# Nanobody variants against a DUF427 domain-containing protein

The target is a DUF427 domain-containing protein from the bacterial family Phyllobacteriaceae. Its binding site spans strands and loops, mixing aromatic side chains with charged ones, many of them acidic.

Target sequence: MQPLAVNSAGRPGALTITPFDGAVTVRFSDAIIASSERAKVLYEEGHDPVFYIPFDDIYFEFLEKTNTTTRSSLKGTASYWRVQAVGGAADDFMWAYETPDTPALAIACHGAFDPDKARIDADPAEDKRHTPHIPE

Starting binder, a nanobody of 117 residues: QLQLVESGGGLVQAGGSMRLSCAASGSISNLDMGWHRQAPGKQRELVAAIIGSAPFYDDSVKGRFTISRDNTKNTVYLQMNSLKVEDTAVYYCARHRVRPDRSIRYWGQGTQVTVSS

The two are predicted to dock like this:
Amino acid sequence: MQPLAVNSAGRPGALTITPFDGAVTVRFSDAIIASSERAKVLYEEGHDPVFYIPFDDIYFEFLEKTNTTTRSSLKGTASYWRVQAVGGAADDFMWAYETPDTPALAIACHGAFDPDKARIDADPAEDKRHTPHIPE
Amino acid sequence: QLQLVESGGGLVQAGGSMRLSCAASGSISNLDMGWHRQAPGKQRELVAAIIGSAPFYDDSVKGRFTISRDNTKNTVYLQMNSLKVEDTAVYYCARHRVRPDRSIRYWGQGTQVTVSS
């Protein structure tokens, strides 16, 4: 099965960045790499939602910036970090737009994590305990 | 490669309910997964996704559809309630792979859902 790329429509302002109401935890192996209640979700037309976590909530002692970069037409140039923790290492674990283009300014100083390498757990803030018990 | 097989589609009356299943050939516990649909003559559109264990929904299905997964069975579900004729489409399960500059999706073969009035 071959991957299908889904491109943005190419319109200006095709990005929406909103606060995520809840907690996001990023793990590599057994280490917590990030833990935040201030994550944002980036919505880009034709793309899947992506969590972006403020750098202040990221444990950079596990991360090493590398020379890898990629270019996005709407967001700018992404820089990459590798992860190393007890039990393993992985390249290209996190990326960030350190000097994002104008549509992506709200994710400046935020990191996103490769879901193939990171365990990302998001817990929305809504509390299901307010749901009344309903007999079945 | 991870194989995805959808099932559970068919014919249903408007207002009815249906559950789709997407069986994966391997572990999905740490993967972003989603359901997409394609109506005749239209482009494939995202319906629902699980990203970092949180559910996300297209506005057209919010409150009516629920995405979930059972990691012990390597299966993703789409519970569809209050179905409308405009929900008629081929529904595809996808494994999502996010890159900074694009999204890549790996598709199943699809299952037809037909909602009759």

Every structure and binding effect described here comes from computation, and none has been measured. Each mutant is made from the running best, initially the starting binder, and compared with it. Mutations are always in the binder, whose recognition loops are CDR1, CDR2 and CDR3. Numbering is sequential along each chain and follows no antibody scheme.

1. Is there any binding benefit from changing proline 100 to tryptophan in CDR3? None; it is predicted to be a large liability. Pro100 rests against the target's Ala78, Tyr80 and Trp95, while its backbone hydrogen-bonds to target Lys75 and Tyr97. With tryptophan, no reliable bound arrangement emerges, perhaps because so large a ring cannot fit while the backbone stays within reach of its partners.

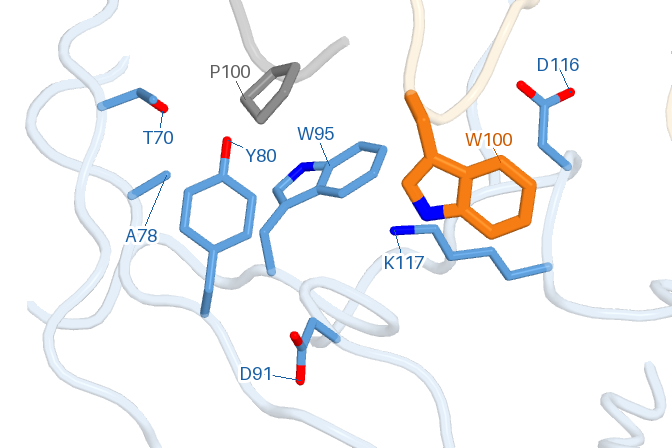
Proline 100 to tryptophan, laid onto the earlier design's pose, with the old side chain gray, the new one orange, and target residues including Ala78, Tyr80 and Trp95 blue. The close-ups each come from a single predicted structure, whose polar contacts are dashed; only those that persist from model to model count as bonds in the text.

2. Suppose we change serine 103 to isoleucine in CDR3: what happens to binding? Predicted binding decreases. Ser103 lies against target His47 and hydrogen-bonds to the backbone of target Asp48. The mutant cannot be placed with confidence, but isoleucine has no hydroxyl, so it plausibly gives up that bond while crowding a polar spot.

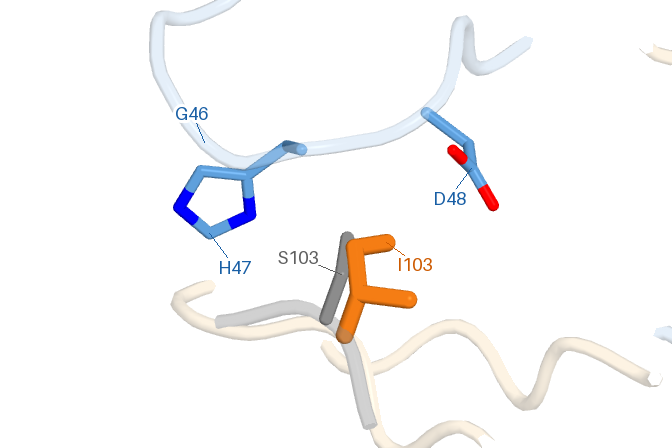
Serine 103 to isoleucine, beside target Gly46, His47 and Asp48.

3. Which better describes the mutant with glycine 52 to alanine in CDR2, plus proline 100 to alanine and aspartate 101 to proline in CDR3: a stronger binder than the running best, or a weaker one? A far weaker one, by prediction. In the running best, Gly52 makes a backbone-to-backbone hydrogen bond with target Ala122, Pro100 sits by target Tyr80 and Trp95, and Asp101 only grazes the surface. The mutant has no dependable modelled position, and we cannot tell which mutation is responsible.

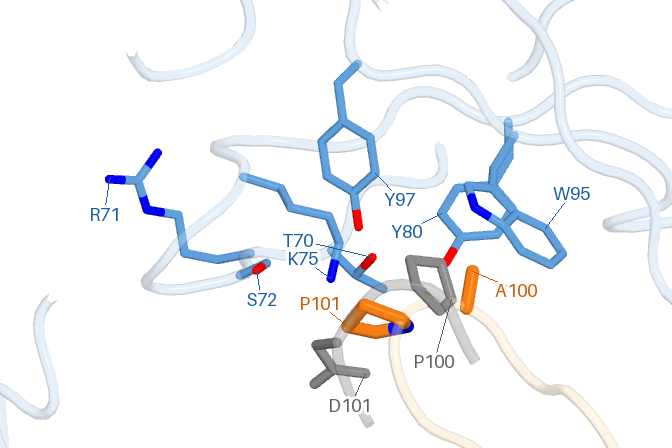
Proline 100 to alanine and aspartate 101 to proline, near target Lys75, Tyr80, Trp95 and Tyr97.

4. How does the glycine 52 to glutamate mutant compare with the running best in affinity? It is predicted to fall far short. Glycine brings CDR2 against the target strand at Ala122, whereas the mutant finds no convincing placement. A likely reason is that glutamate pushes a long, negative side chain toward a strand already carrying Asp121 and Asp123.

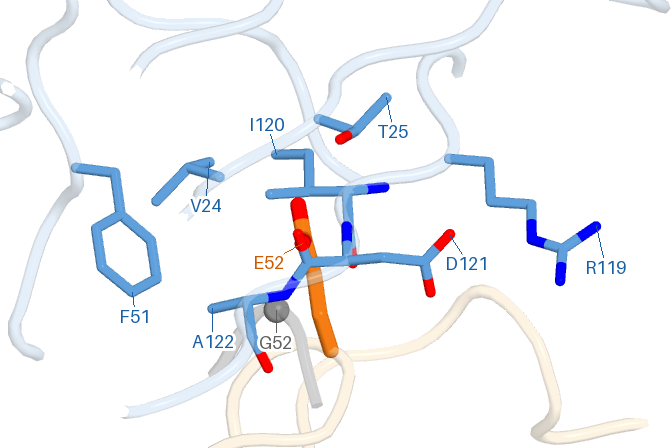
Glycine 52 to glutamate, laid onto the earlier design's pose, near target Phe51, Ile120, Asp121 and Ala122.

5. Where does a mutant stand that changes asparagine 30 to arginine, alanine 54 to phenylalanine and valine 98 to proline, one in each CDR? About level with the running best in predicted binding, so it is not kept. The binder shifts, with Arg30 meeting target Arg119 as asparagine did. Phe54 keeps target Phe20 and adds Pro124, while Pro98 trades target Val50 and Trp95 for Pro115. Gains and losses may cancel, or each may be small.

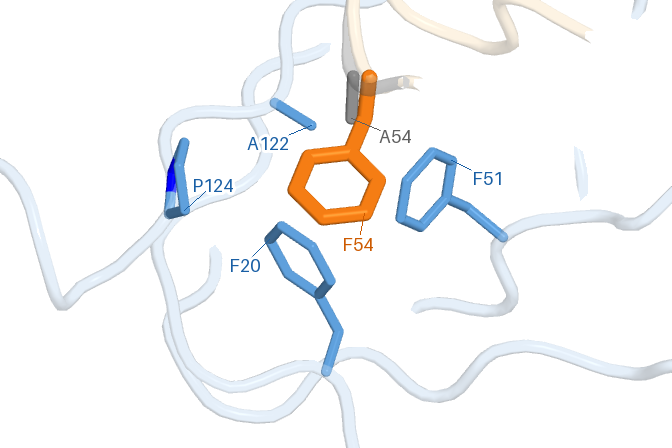
Alanine 54 to phenylalanine, with target Phe20, Phe51, Ala122 and Pro124.

6. Does binding gain anything from serine 53 to asparagine in CDR2? Yes, a predicted benefit, and this mutant becomes the running best. Ser53 only brushes the target strand from Ile120 to Ala122. Asn53 hydrogen-bonds to target Asp121 as the binder shifts, suggesting that the longer amide reaches a partner serine cannot hold.

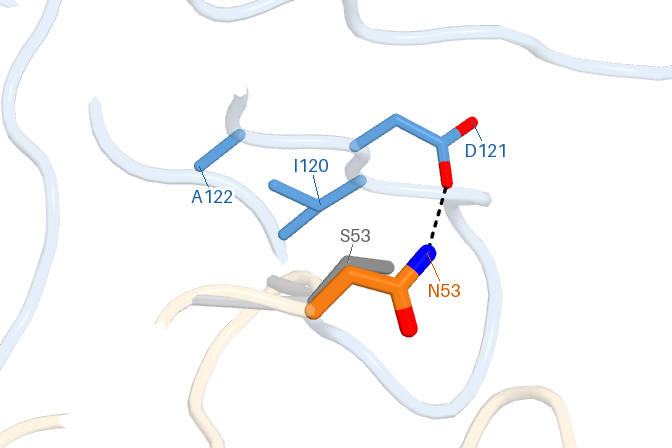
Serine 53 to asparagine, alongside target Ile120, Asp121 and Ala122.

7. If we now change arginine 97 to asparagine in CDR3, what happens to binding? Computed binding drops sharply. Arg97 lies against target Asp116 and forms a salt bridge with it; the short, neutral Asn97 makes no lasting contact. The binder moves, rearranging the CDR2 hydrogen bonds and losing the bond from Pro100 to target Lys75. A new salt bridge from binder Arg99 to target Asp92 apparently cannot compensate.

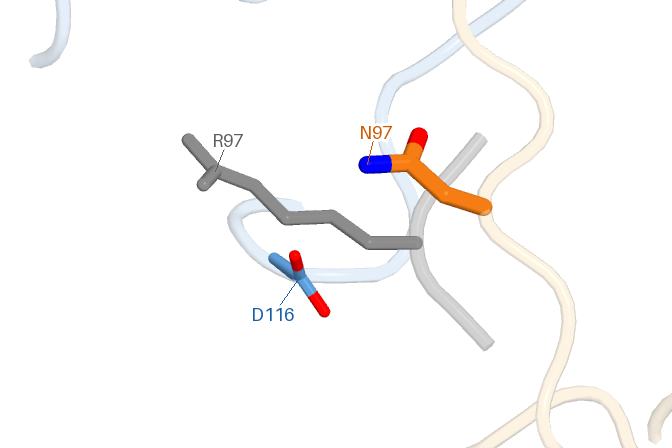
Arginine 97 to asparagine, with target Asp116.

8. Is the binder stronger or weaker with arginine 97 to histidine, serine 103 to glutamate and arginine 105 to glutamine, all in CDR3? Much weaker, the prediction says. The salt bridges from Arg97 to target Asp116 and from Arg105 to target Asp48 disappear, as does the hydrogen bond of Ser103. The binder shifts, and its Pro100 loses both backbone bonds. Removing positive charge and adding negative charge probably suits this acidic surface poorly, though the separate costs are unknown.

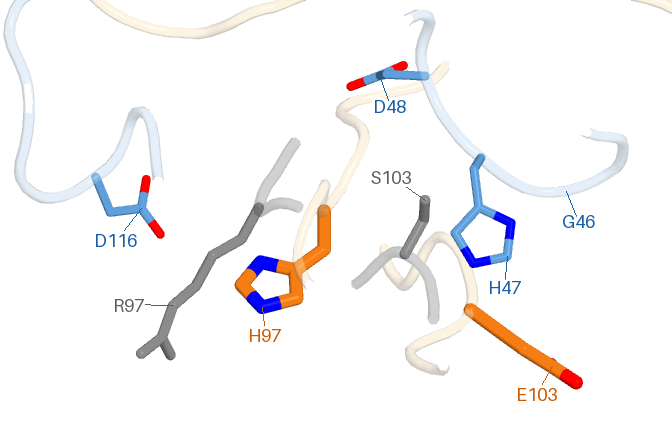
Serine 103 to glutamate and arginine 97 to histidine, with target Gly46, His47, Asp48 and Asp116.

9. How does affinity compare when CDR3 instead takes arginine 99 to tyrosine, aspartate 101 to leucine and serine 103 to threonine? It is expected to fall short of the running best. Arg99 forms a salt bridge with target Asp114, whereas Tyr99 merely skims target Trp95. Leu101 keeps target Ser72 and adds Thr70 and a backbone bond to His47, and Thr103 retains the bond to target Asp48. Binder Pro100, however, loses its backbone bonds, and together the losses seem to outweigh the gains.

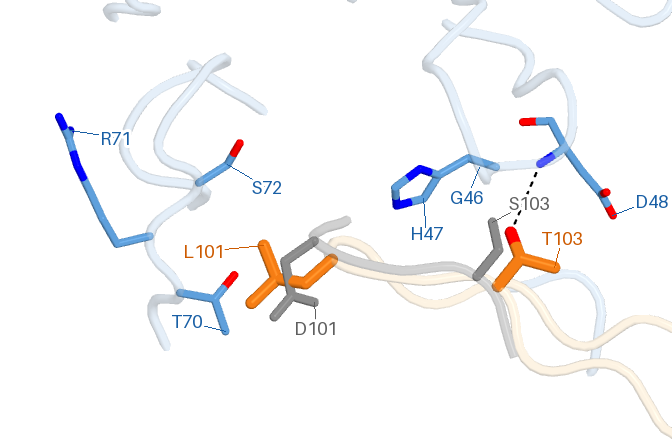
Aspartate 101 to leucine and serine 103 to threonine, near target His47, Asp48, Thr70 and Ser72.

10. Where does glycine 52 to aspartate leave us relative to the running best? Far behind in predicted binding. Gly52 pairs with the backbone of target Ala122, but no trustworthy complex emerges with aspartate. Since the shorter acid fares like glutamate, negative charge or crowding beside this strand may be the shared problem.

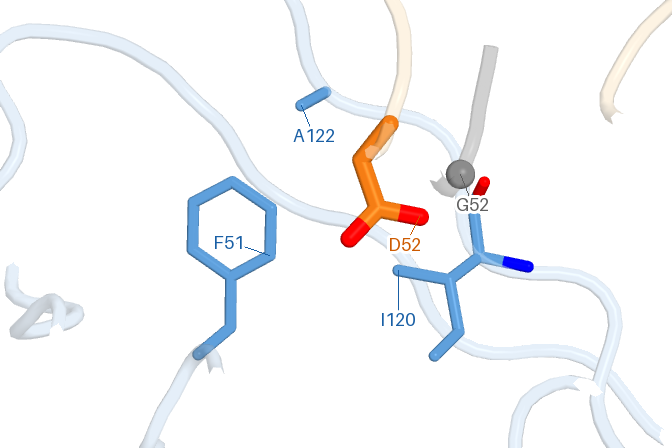
Glycine 52 to aspartate, with target Phe51, Ile120 and Ala122.

11. Is there any benefit from proline 100 to alanine on its own? Yes, a large predicted benefit, making this the running best. Ala100 gives up target Tyr80 but keeps Trp95 and the backbone bonds to Lys75 and Tyr97. As the binder resettles, its Ala54 meets target Ala122 and its Arg99 gains a salt bridge to target Asp116. A smaller, less constrained residue may let the loop seat better. The third mutant also carries this mutation, so its companions or its earlier background probably explain that loss.

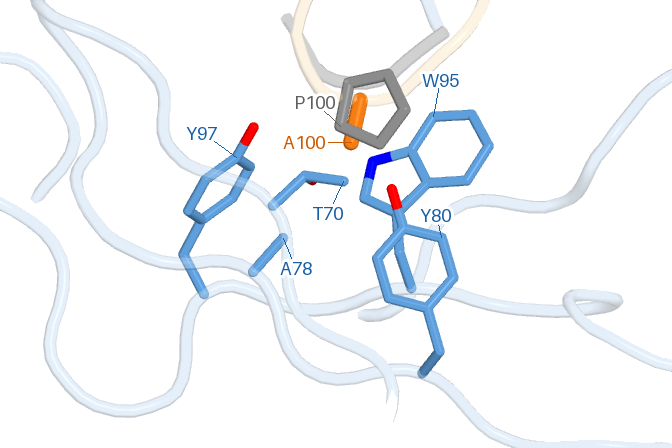
Proline 100 to alanine, among target Thr70, Ala78, Tyr80, Trp95 and Tyr97.

12. Suppose we change aspartate 32 to asparagine in CDR1, glycine 52 to serine in CDR2 and histidine 96 to asparagine in CDR3: what does binding do? Predicted binding increases, and all three mutations are carried forward. Ser52 nestles against target Asp121 and Ala122 and hydrogen-bonds to the latter's backbone. With the binder shifted, Asn53 exchanges its bond to target Asp121 for bonds to Asp123 and the Ala122 backbone. Position 32 still only grazes target Pro115, and Asn96 touches target Asp48 without histidine's hydrogen bond. Better strand pairing and one less negative charge could both help, but no mutant separates them.

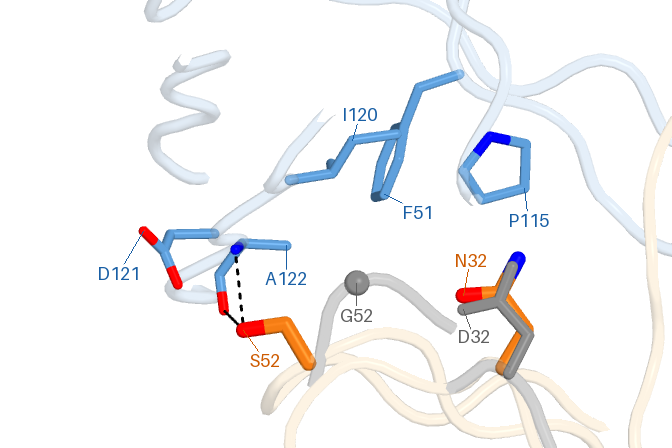
Glycine 52 to serine and aspartate 32 to asparagine, near target Pro115, Asp121 and Ala122.

13. Does aspartate 101 to glutamine in CDR3 make a stronger binder or a weaker one? A weaker one, as modelled. Asp101 now makes a backbone hydrogen bond to target His47, while Gln101 leans on target Thr70 instead. The side chain may influence how the loop presents its backbone, and renewed contact between binder Ser103 and target His47 does not appear to repay the loss.

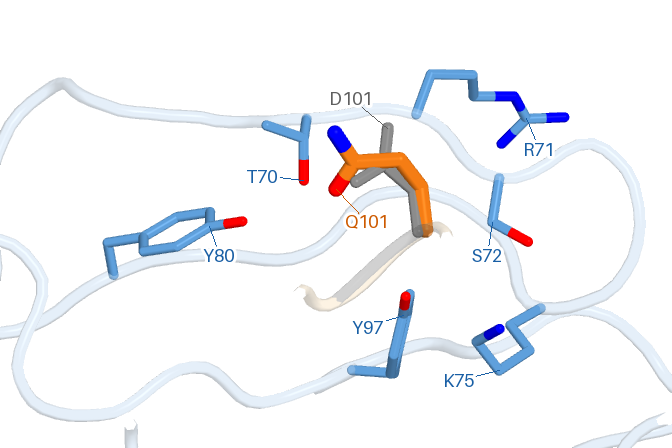
Aspartate 101 to glutamine, near target Thr70, Arg71 and Ser72.

14. How does tyrosine 57 to asparagine in CDR2 compare with the running best? It matches it closely in predicted affinity and is not kept. Tyr57 has no persistent partner, while Asn57 makes backbone-to-backbone hydrogen bonds with target Leu4 and Val6. These lie near the target's N-terminus, which may be too mobile for such bonds to add much.

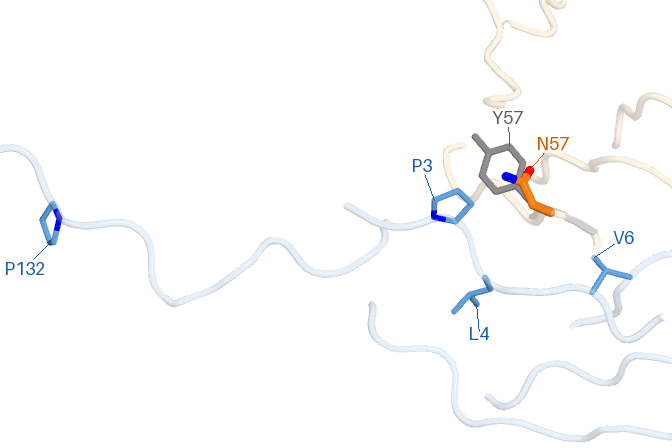
Tyrosine 57 to asparagine, with target Pro3, Leu4, Val6 and Pro132.

15. Where do we stand after arginine 97 to asparagine, alanine 100 to isoleucine and aspartate 101 to glycine? Far behind the running best in computed binding. Asn97 loses the salt bridge to target Asp116, Ile100 loses target Trp95 and the bonds to Lys75 and Tyr97, and Gly101 loses target His47. The binder shifts, and its Val98 and Arg99 shed contacts too. Asn97 is very costly alone in the seventh mutant, so we cannot say how much the other two add.

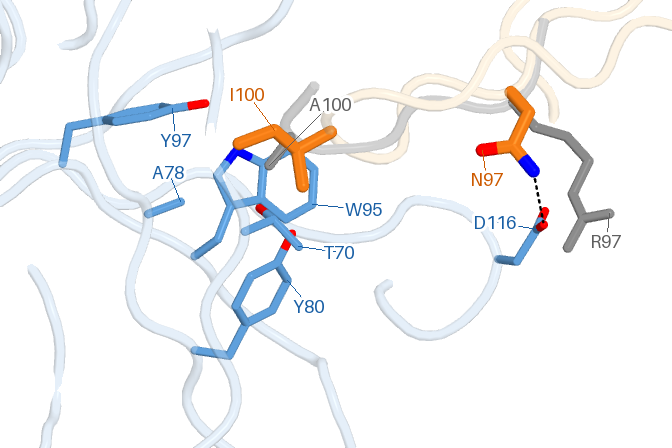
Alanine 100 to isoleucine and arginine 97 to asparagine, near target Tyr80, Trp95, Tyr97 and Asp116.

16. Is anything gained from arginine 99 to lysine in CDR3? No benefit and no harm are predicted, so arginine stays. Although the binder shifts, Lys99 keeps the salt bridges to target Asp114 and Asp116. Positive charge on a long side chain seems to matter more here than the group carrying it.

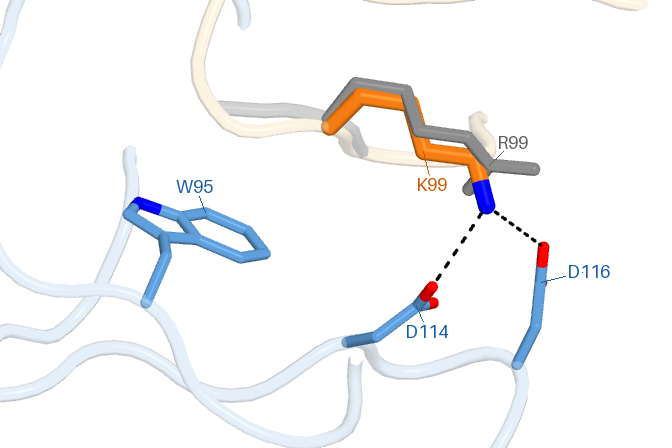
Arginine 99 to lysine, with target Trp95, Asp114 and Asp116.

17. What happens to binding if we change aspartate 58 to alanine in CDR2? Predicted binding stays put, and so does the running best. Asp58 makes only glancing contact with target Tyr43, and Ala58 has no steady partner, as we might expect of a peripheral position.

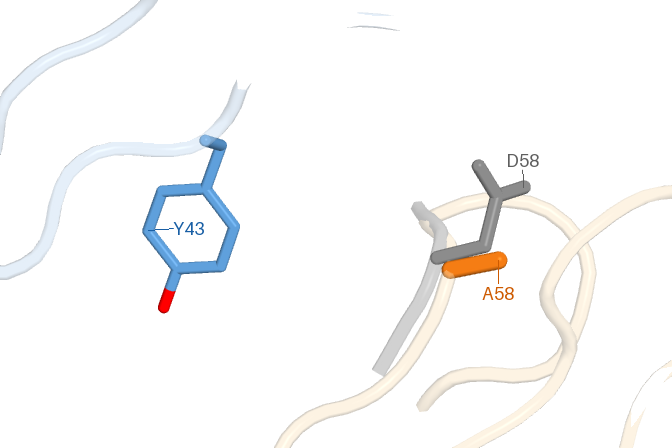
Aspartate 58 to alanine, with target Tyr43.

The best design overall is the twelfth mutant, which has a confidently modelled interface and is predicted to bind far better than the start. It carries aspartate 32 to asparagine, glycine 52 to serine, serine 53 to asparagine, histidine 96 to asparagine and proline 100 to alanine.

Final sequence: QLQLVESGGGLVQAGGSMRLSCAASGSISNLNMGWHRQAPGKQRELVAAIISNAPFYDDSVKGRFTISRDNTKNTVYLQMNSLKVEDTAVYYCARNRVRADRSIRYWGQGTQVTVSS

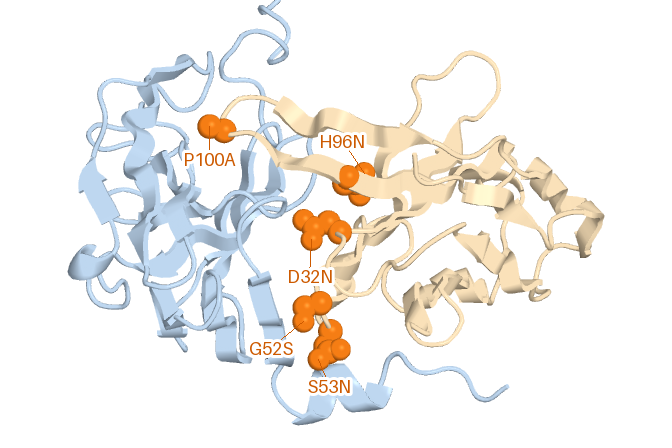
The whole final complex, with the target pale blue, the binder pale orange, and side chains that differ from the start as orange spheres.

So what does this target want from a binder? The predictions favor a positively charged CDR3 facing its acidic loops: Arg95 and Arg97 at target Asp116, arginine or lysine at position 99 for target Asp114 and Asp116, and Arg105 at target Asp48. Within that loop they favor a small alanine at 100, with its backbone bonded to target Lys75 and Tyr97, along with aspartate over glutamine at 101 and a small, hydroxyl-bearing serine at 103.

In CDR2, they favor compact, neutral, polar residues along the target strand around Ala122: asparagine at 53 and serine at 52, the latter supported only in combination with Asn32 and Asn96. Hydrophobic contact in the model comes from binder Ile51 and Phe56 around target Phe51, and from binder Val98 against target Val50, Trp95 and Pro115, though none is tested alone.

The predictions disfavor an acid at binder position 52, great bulk at 100, isoleucine at 103 and the loss of arginine at 97. They also give little reason to add contacts at the edge of the site, where new hydrogen bonds can leave expected binding unchanged.